The target is an animal glucosamine 6-phosphate N-acetyltransferase, an enzyme that helps make amino sugars. Its binding site spans loops, short helices and strands, mixing charged side chains with small nonpolar patches. The binder is a 66-residue miniprotein with a leading loop and two helices. Every structure and outcome here is a prediction, with no binding measurements behind it.

Target sequence: MSPACGMLLDETPLFEPALLQELDWSSKTVSFSPPISPSQPGEGLVLRPLCTADFNRGFYKVLSQLTTVGDVTPEQFIKKFEHMKKTGDYYVIVVEDTNLGQIVATATLITEHKFIHSCAKRGRVEEVVVSDVCRGKQLGKLLVSTLTLLSKKLDCYKITLECAPKNVAFYTKFSYSASDETYMQCRFFD

Starting binder: RRIIEDLSDIPPDNPDYIEYRATRRAIYAIYRKMAANGGRLSEADRAEYRRLLARASELLERLLLQ

Co-folded model of the target and the binder:
């Protein structure tokens, strides 16, 4: 048996689920109709931290709607998961349809440590994806609102993201504002 | 011998799968209890949560190696 798979795929959460369940949902900046929350994300749905068993619940199928995911083995996924768990600055959340036993949405909050702003912490939202079959259930709003409140709870001085210009109006509803700064990148592959 | 790549491929009347889903429902009931108590759990509920995680993981291993 490989030491990299000594725990194998299991139900252990990436981070303490209580962090999601203790959010002050009354402080959200958007409304939901019908009302939903991290603890009640909709009938048959559960919002929770990622676990390694989500590899077998279509996690990569959902991610592939967003971008190239590549051919990922369970061992590669588990090693990355264990790295994120050990580091502790990664908060990957998923929405599971419990009737299907499948992941239908995901989003990631990364916290970045800074020396500026009195050694503060900054949040960054990445990889917000909702499965095409679950559109219209407010899951994008739910994920962004959840991570925004989580970043406040984690004492981040701000939360940031990058988005296509067409999505600016969506994020403005959550009290995000477009900045004057240009996003720059230097690609090393493809 | 068969390795299951997606849990949706498991027959719904498989006894281990029935218990697995019930175990996961119990875990989710604990998450709702956390939410009702501001994220807190009693020592007894925390112990039950750990037991349920371990049991679900044990059943998962059996289900993936069909």
């Amino acid at each position: 048996m490989s030491p990299a798979c000594g725990m194998l795929l299991d139900e252990t959460p990436l981070f303490e689920p209580a962090l999601l369940q203790e959010l002050d949902w009354s402080s959200k900046t958007v409304s939901f109709s019908p009302p939903i929350s991290p603890s009640q994300p909709g009938e048959g749905l559960v919002l929770r931290p990622l676990c390694t068993a989500d590899f077998n619940r279509g996690f990569y199928k959902v991610l592939s709607q967003l971008t190239t995911v590549g051919d990922v083995t369970p061992e590669q996924f588990i090693k990355k998961f264990e790295h994120m768990k050990k580091t502790g600055d990664y908060y990957v959340i998923v929405v599971e349809d419990t009737n299907l036993g499948q992941i239908v949405a995901t989003a990631t909050l990364i916290t970045e440590h800074k020396f500026i702003h009195s050694c503060a912490k900054r949040g960054r939202v990445e990889e917000v994806v909702v499965s095409d079959v679950c559109r219209g259930k407010q899951l994008g709003k739910l994920l962004v609102s959840t991570l925004t409140l989580l970043s406040k709870k984690l004492d981040c001085y701000k939360i940031t993201l990058e988005c296509a210009p067409k999505n600016v109006a969506f994020y403005t509803k959550f009290s995000y504002s477009a900045s004057d700064e240009t996003y720059m990148q230097c690609r090393f592959f493809d | 011998r068969r390795i299951i790549e997606d849990l949706s491929d498991i027959p719904p009347d498989n006894p281990d799968y029935i218990e697995y889903r019930a175990t996961r429902r119990a875990i989710y009931a604990i998450y709702r209890k956390m939410a009702a108590n501001g994220g807190r759990l009693s020592e007894a509920d925390r112990a039950e949560y750990r037991r349920l995680l371990a049991r679900a993981s044990e059943l998962l291993e059996r289900l993936l190696l069909q």

Each round mutates the binder and compares it with the reference, the best design so far.

What happens with R24Q in helix 1 and L64S in helix 2? The variant is far inferior by the score and cannot be placed confidently on the target. Binder R24 forms salt bridges with target E11 and E96, despite lying near target R48 and R57, while binder L64 rests against target L9 and N56. Losing either the charge or the nonpolar bulk could be responsible.

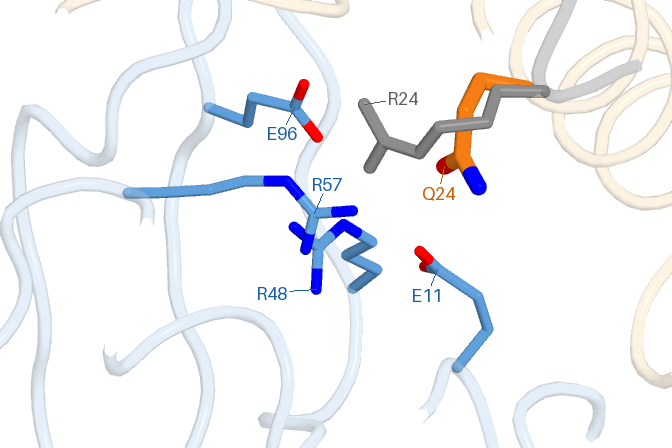
R24Q, overlaid on the earlier pose near target E11, R48, R57 and E96, with the old side chain gray, the new one orange and target residues blue. Each close-up shows one of several predicted models, with close polar atoms joined by dashes; only those that persist from model to model count as bonds in the text.

How do R46Y, Y49K and E61Q fare together in helix 2? By the score, they are far inferior. The binder's salt bridge to target E16 passes from R46 to K49, and its Q61 gains a hydrogen bond to the backbone of target L9. However, binder Y31, M34 and L53 each lose a packing contact, which may outweigh the new bond.

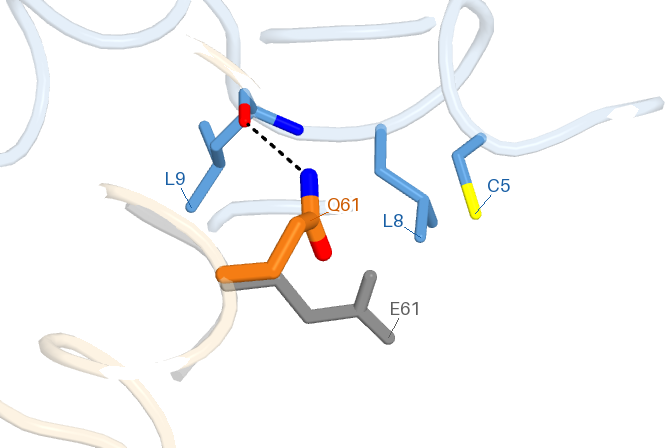
E61Q with target C5, L8 and L9.

What about A35V in helix 1 with L64F? This pair is also far inferior, and its placement is uncertain. Binder A35 sits against target Q21, and binder L64 against target L9 and N56. Both replacements are bulkier, so crowding is possible, though unconfirmed.

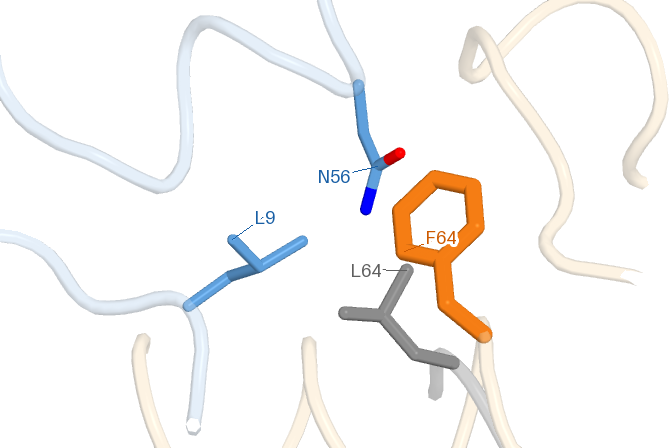
L64F with target L9 and N56.

What does D6N do in the leading loop? It is superior by the score and becomes the reference. The amide keeps the aspartate's hydrogen bond to target Q102, while binder M34 loses contact with target A18. These contacts do not explain the gain, although shedding a negative charge may help near a site with several acidic residues.

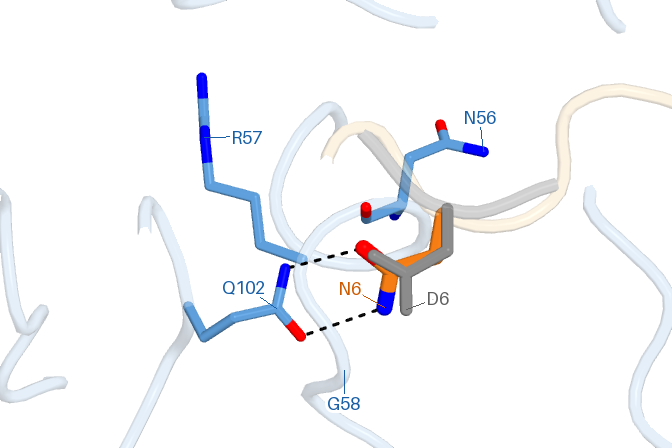
D6N with target N56, R57, G58 and Q102.

And E5D, next door? The score is essentially unchanged, so the reference stays. Both residues hydrogen-bond to target N56 through their backbone, which probably makes side-chain length unimportant.

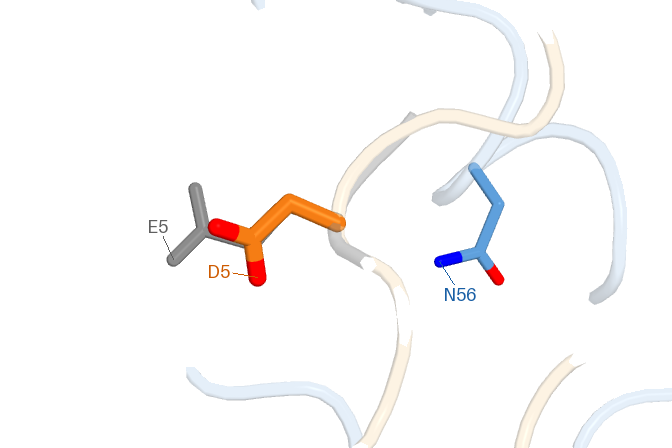
E5D with target N56.

How does L60Y play out in helix 2? Alone, it is far inferior by the score. The leucine touches target L9, D10 and A53, whereas the tyrosine gives up D10 and hydrogen-bonds to target N56. Meanwhile, binder E5 and L7 lose their backbone bonds to N56, and binder N6 loses its bond to target Q102. The larger ring seems to gain one bond by displacing the leading loop.

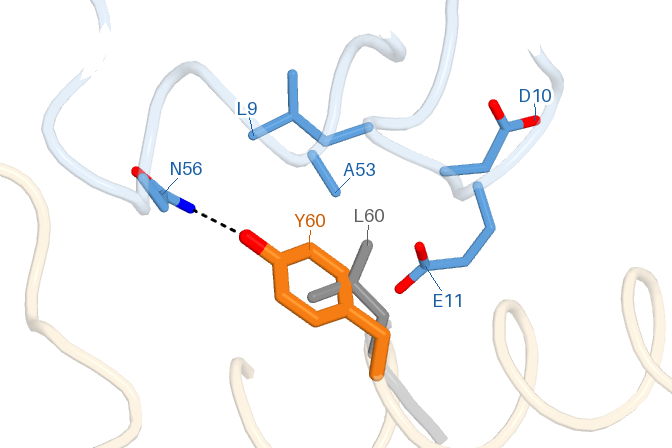
L60Y with target L9, D10, E11, A53 and N56.

What comes of Y31I, L60K and L64M together? The score puts them far below the reference, with no reliable pose. Binder Y31 in helix 1 normally lies against target P17 and R48, and the two leucines share target L9. Removing the ring and putting a charge beside that nonpolar residue are both plausible costs.

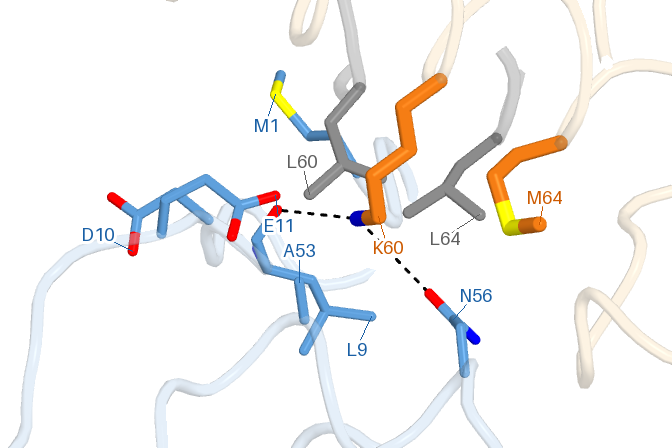
L60K and L64M with target M1, L9, D10, E11, A53 and N56.

Where does Y28E in helix 1 lead, paired with G39N between the helices? To a far inferior score. The tyrosine covers target V46, R48, E96 and T98 and hydrogen-bonds to R48 and E96, but the glutamate only grazes V46. Binder N39 gains contact with target A18 and a hydrogen bond to target E22. That apparently cannot offset losing the ring and bringing an acid near target E96.

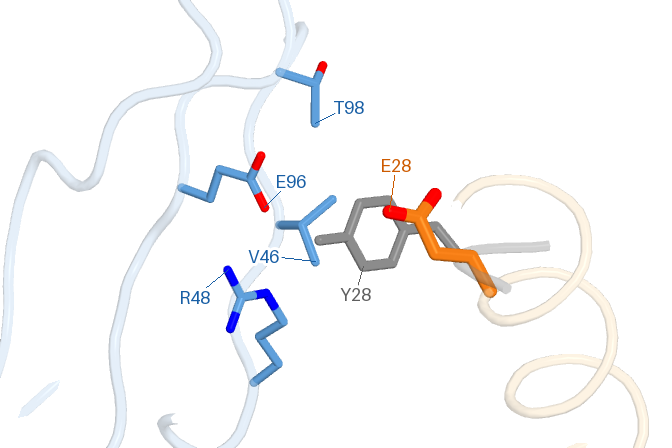
Y28E with target V46, R48, E96 and T98.

What is the effect of R46K with L64Y? They are far inferior by the score. Though still positive, binder K46 fails to keep the salt bridge to target E16. Binder Y64 leaves target L9 and hardly reaches target N56, which also loses its backbone bonds to binder E5 and L7. As with L60Y, a tyrosine here may disturb the leading loop.

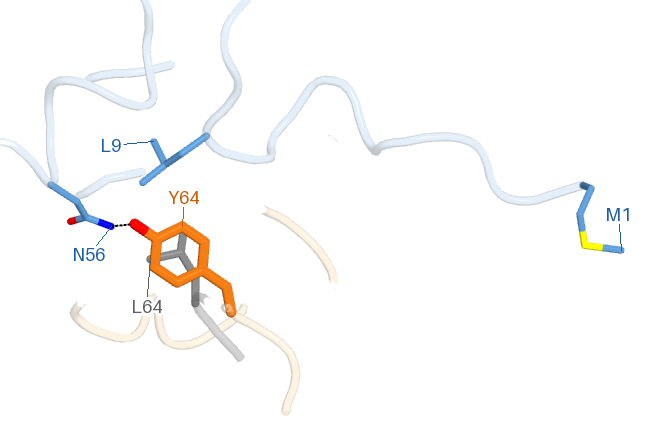
L64Y with target M1, L9 and N56.

How do M34V in helix 1, Y49K and L60Q combine? The result is far inferior, and the binder shifts. Its shorter V34 loses methionine's contacts with target P17 and Q21, its K49 finds no steady partner, and its Q60 only brushes the surface leucine rested on. Binder Y20 also leaves target E11. New bonds to the backbone of target N99 and L100 seem insufficient to replace this packing.

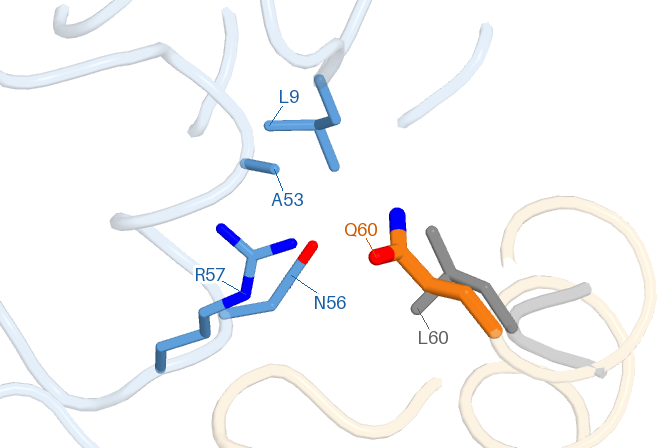
L60Q with target L9, A53, N56 and R57, the old binder overlaid on the new pose.

What about Y31F, L53D and A56Y? The score is about level, and the reference stays. The binder shifts, with its F31 losing target P17 and R48 and its D53 losing target E11. In helix 2, binder Y56 now packs against E11 and hydrogen-bonds to it and to target R57, while binder Y20 lets go of E11. One tyrosine appears to stand in for another.

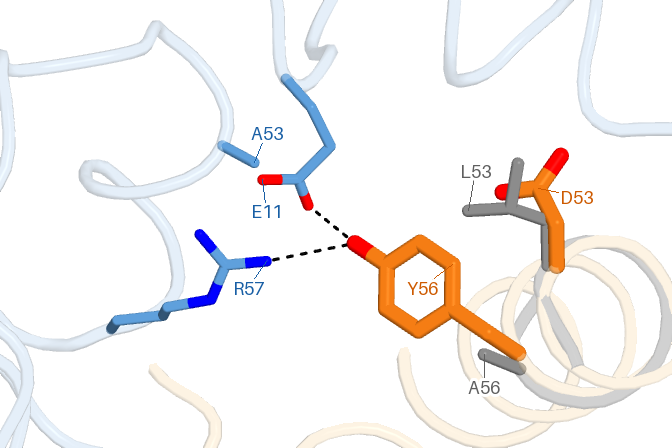
A56Y and L53D with target E11, A53 and R57, the old binder overlaid on the new pose.

What happens with Y28F and, in helix 2, S57N? This pair is superior by the score and becomes the reference. Binder F28 keeps target V46 and T98 but gives up target R48 and E96, suggesting that the ring matters more than the hydroxyl. Like serine, binder N57 touches target D10 and hydrogen-bonds to the backbone of target E11. Binder R24 gains packing against E11, while binder L60 loses target L9 and A53. Neither mutation can be credited alone.

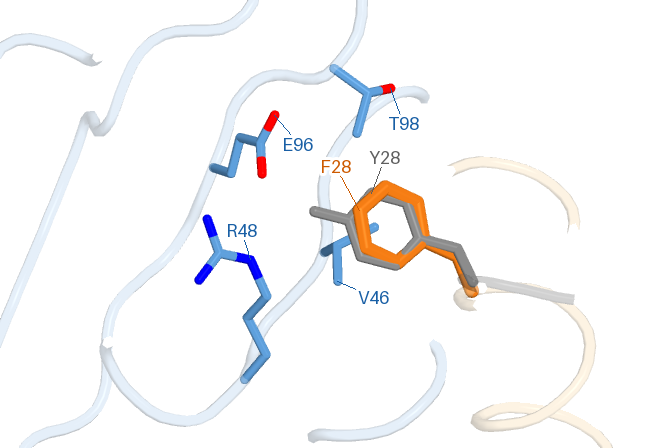
Y28F with target V46, R48, E96 and T98.

How does A35T fare? It is inferior by the score. Threonine trades alanine's contact with target Q21 for target P38 and S39, including a bond to the S39 backbone, and binder L64 loses target L9. With A35V also in an inferior variant, this position may prefer a small, unbranched side chain.

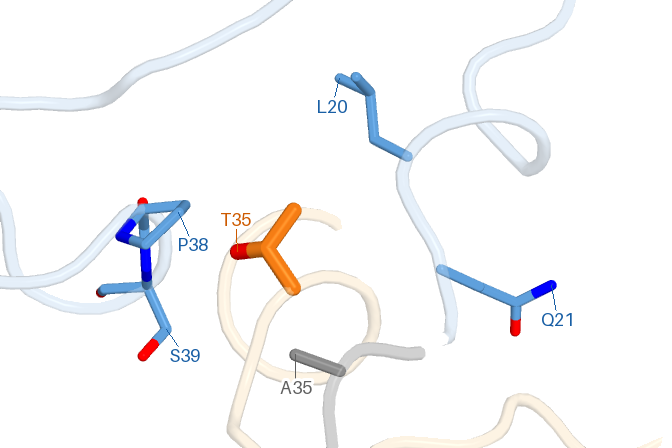
A35T with target L20, Q21, P38 and S39.

And R32Q, one helical turn away? The score hardly moves, so it is not kept. The arginine only skims target S39, while the glutamine hydrogen-bonds to its backbone. This extra bond seems to be worth little.

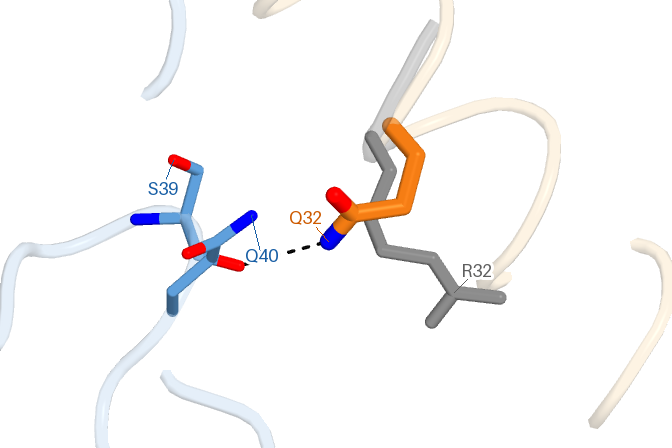
R32Q with target S39 and Q40.

What do N57V and L64F do together? By the score, the pair is inferior. Valine still touches target D10, but its side chain cannot hydrogen-bond to the backbone of target E11. Binder F64 keeps the leucine's contact with target L9, while binder R24 and L60 each lose a packing contact. The missing bond is a likely cost, though it is not isolated.

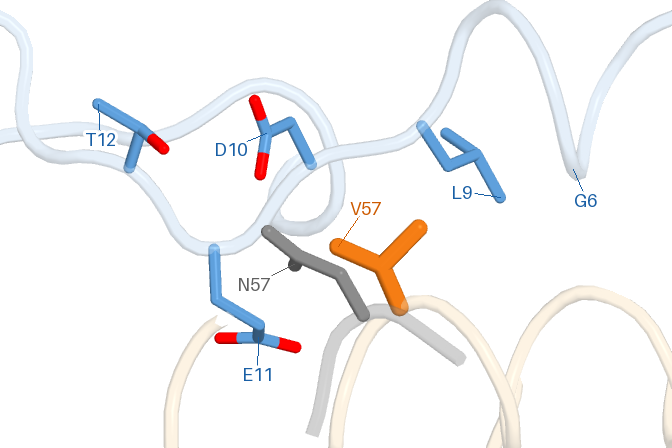
N57V with target G6, L9, D10, E11 and T12.

What follows from I4R in the leading loop, with A26G and I30K in helix 1? The trio is superior by the score and becomes the reference. Binder position 4 keeps its backbone bond to target N56, and the other two have no steady target contact before or after. Elsewhere, binder N57 gains packing against target E11, and binder L64 against target N56. The benefit may be indirect, perhaps from added positive charge or a subtle repositioning.

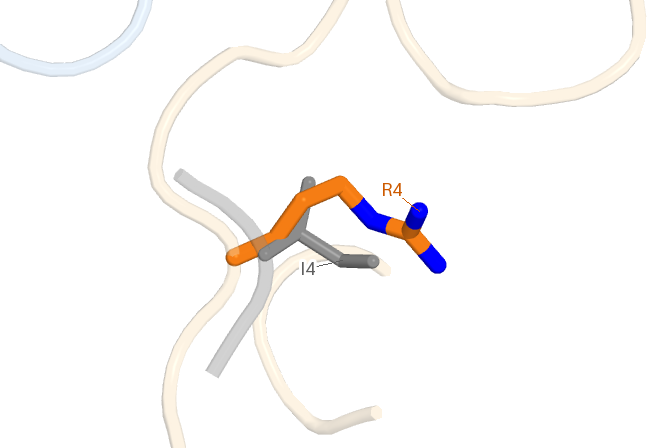
I4R, with no target residue near enough to be drawn.

How do Y20W in helix 1 and Y49A work out? They are far inferior, and the pose moves. Tryptophan keeps a hydrogen bond to target E11 but loses tyrosine's packing there and its bond to target R57. Binder A49 gives up faint contacts with target P13 and P17, and binder R4, N6 and L7 lose their hydrogen bonds. The larger ring may fit poorly between the two charged target residues.

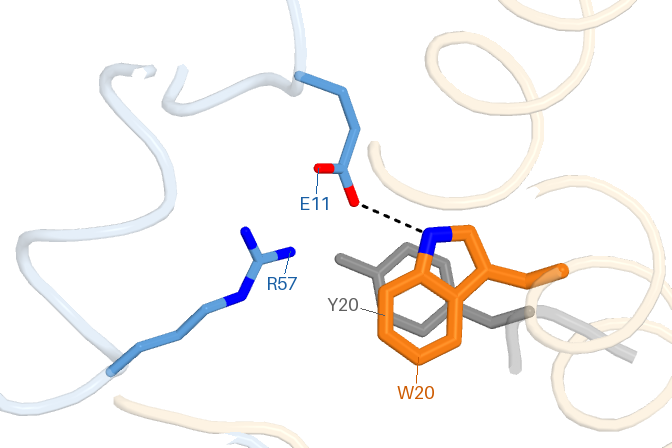
Y20W with target E11 and R57.

The best design carries I4R, D6N, A26G, Y28F, I30K and S57N. It is far superior to the start by the score, and its interface is predicted with confidence.

Final binder: RRIRENLSDIPPDNPDYIEYRATRRGIFAKYRKMAANGGRLSEADRAEYRRLLARANELLERLLLQ

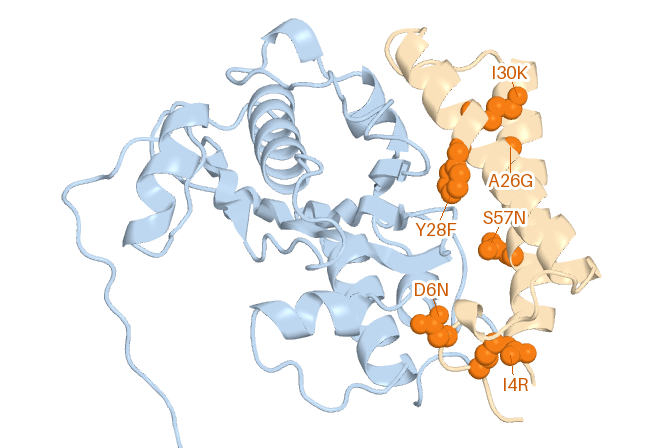
The final complex, with the target pale blue, the binder pale orange and side chains that differ from the start as orange spheres.

The predictions favor a leading loop that holds target N56 through the backbone of binder positions 4, 5 and 7, with asparagine at 6 bonding to target Q102. Around target E11, they favor a tyrosine that also reaches target R57, an arginine at binder position 24 that also pairs with target E96, and a small hydrogen-bonding side chain at binder position 57. Binder position 28 suits an aromatic ring over target V46 and T98. Binder Y31, M34 and a small A35 cover the patch around target P17, A18 and Q21, and leucines at binder positions 60 and 64 lie against target D10, L9 and N56.

They disfavor tyrosine at 60 and threonine at 35. Less certainly, because other mutations came along, they disfavor an acid at 28, tryptophan at 20, polar residues at 60 and replacing L64. Above all, the predictions favor keeping the existing packing and loop bonds over adding a new hydrogen bond at their expense.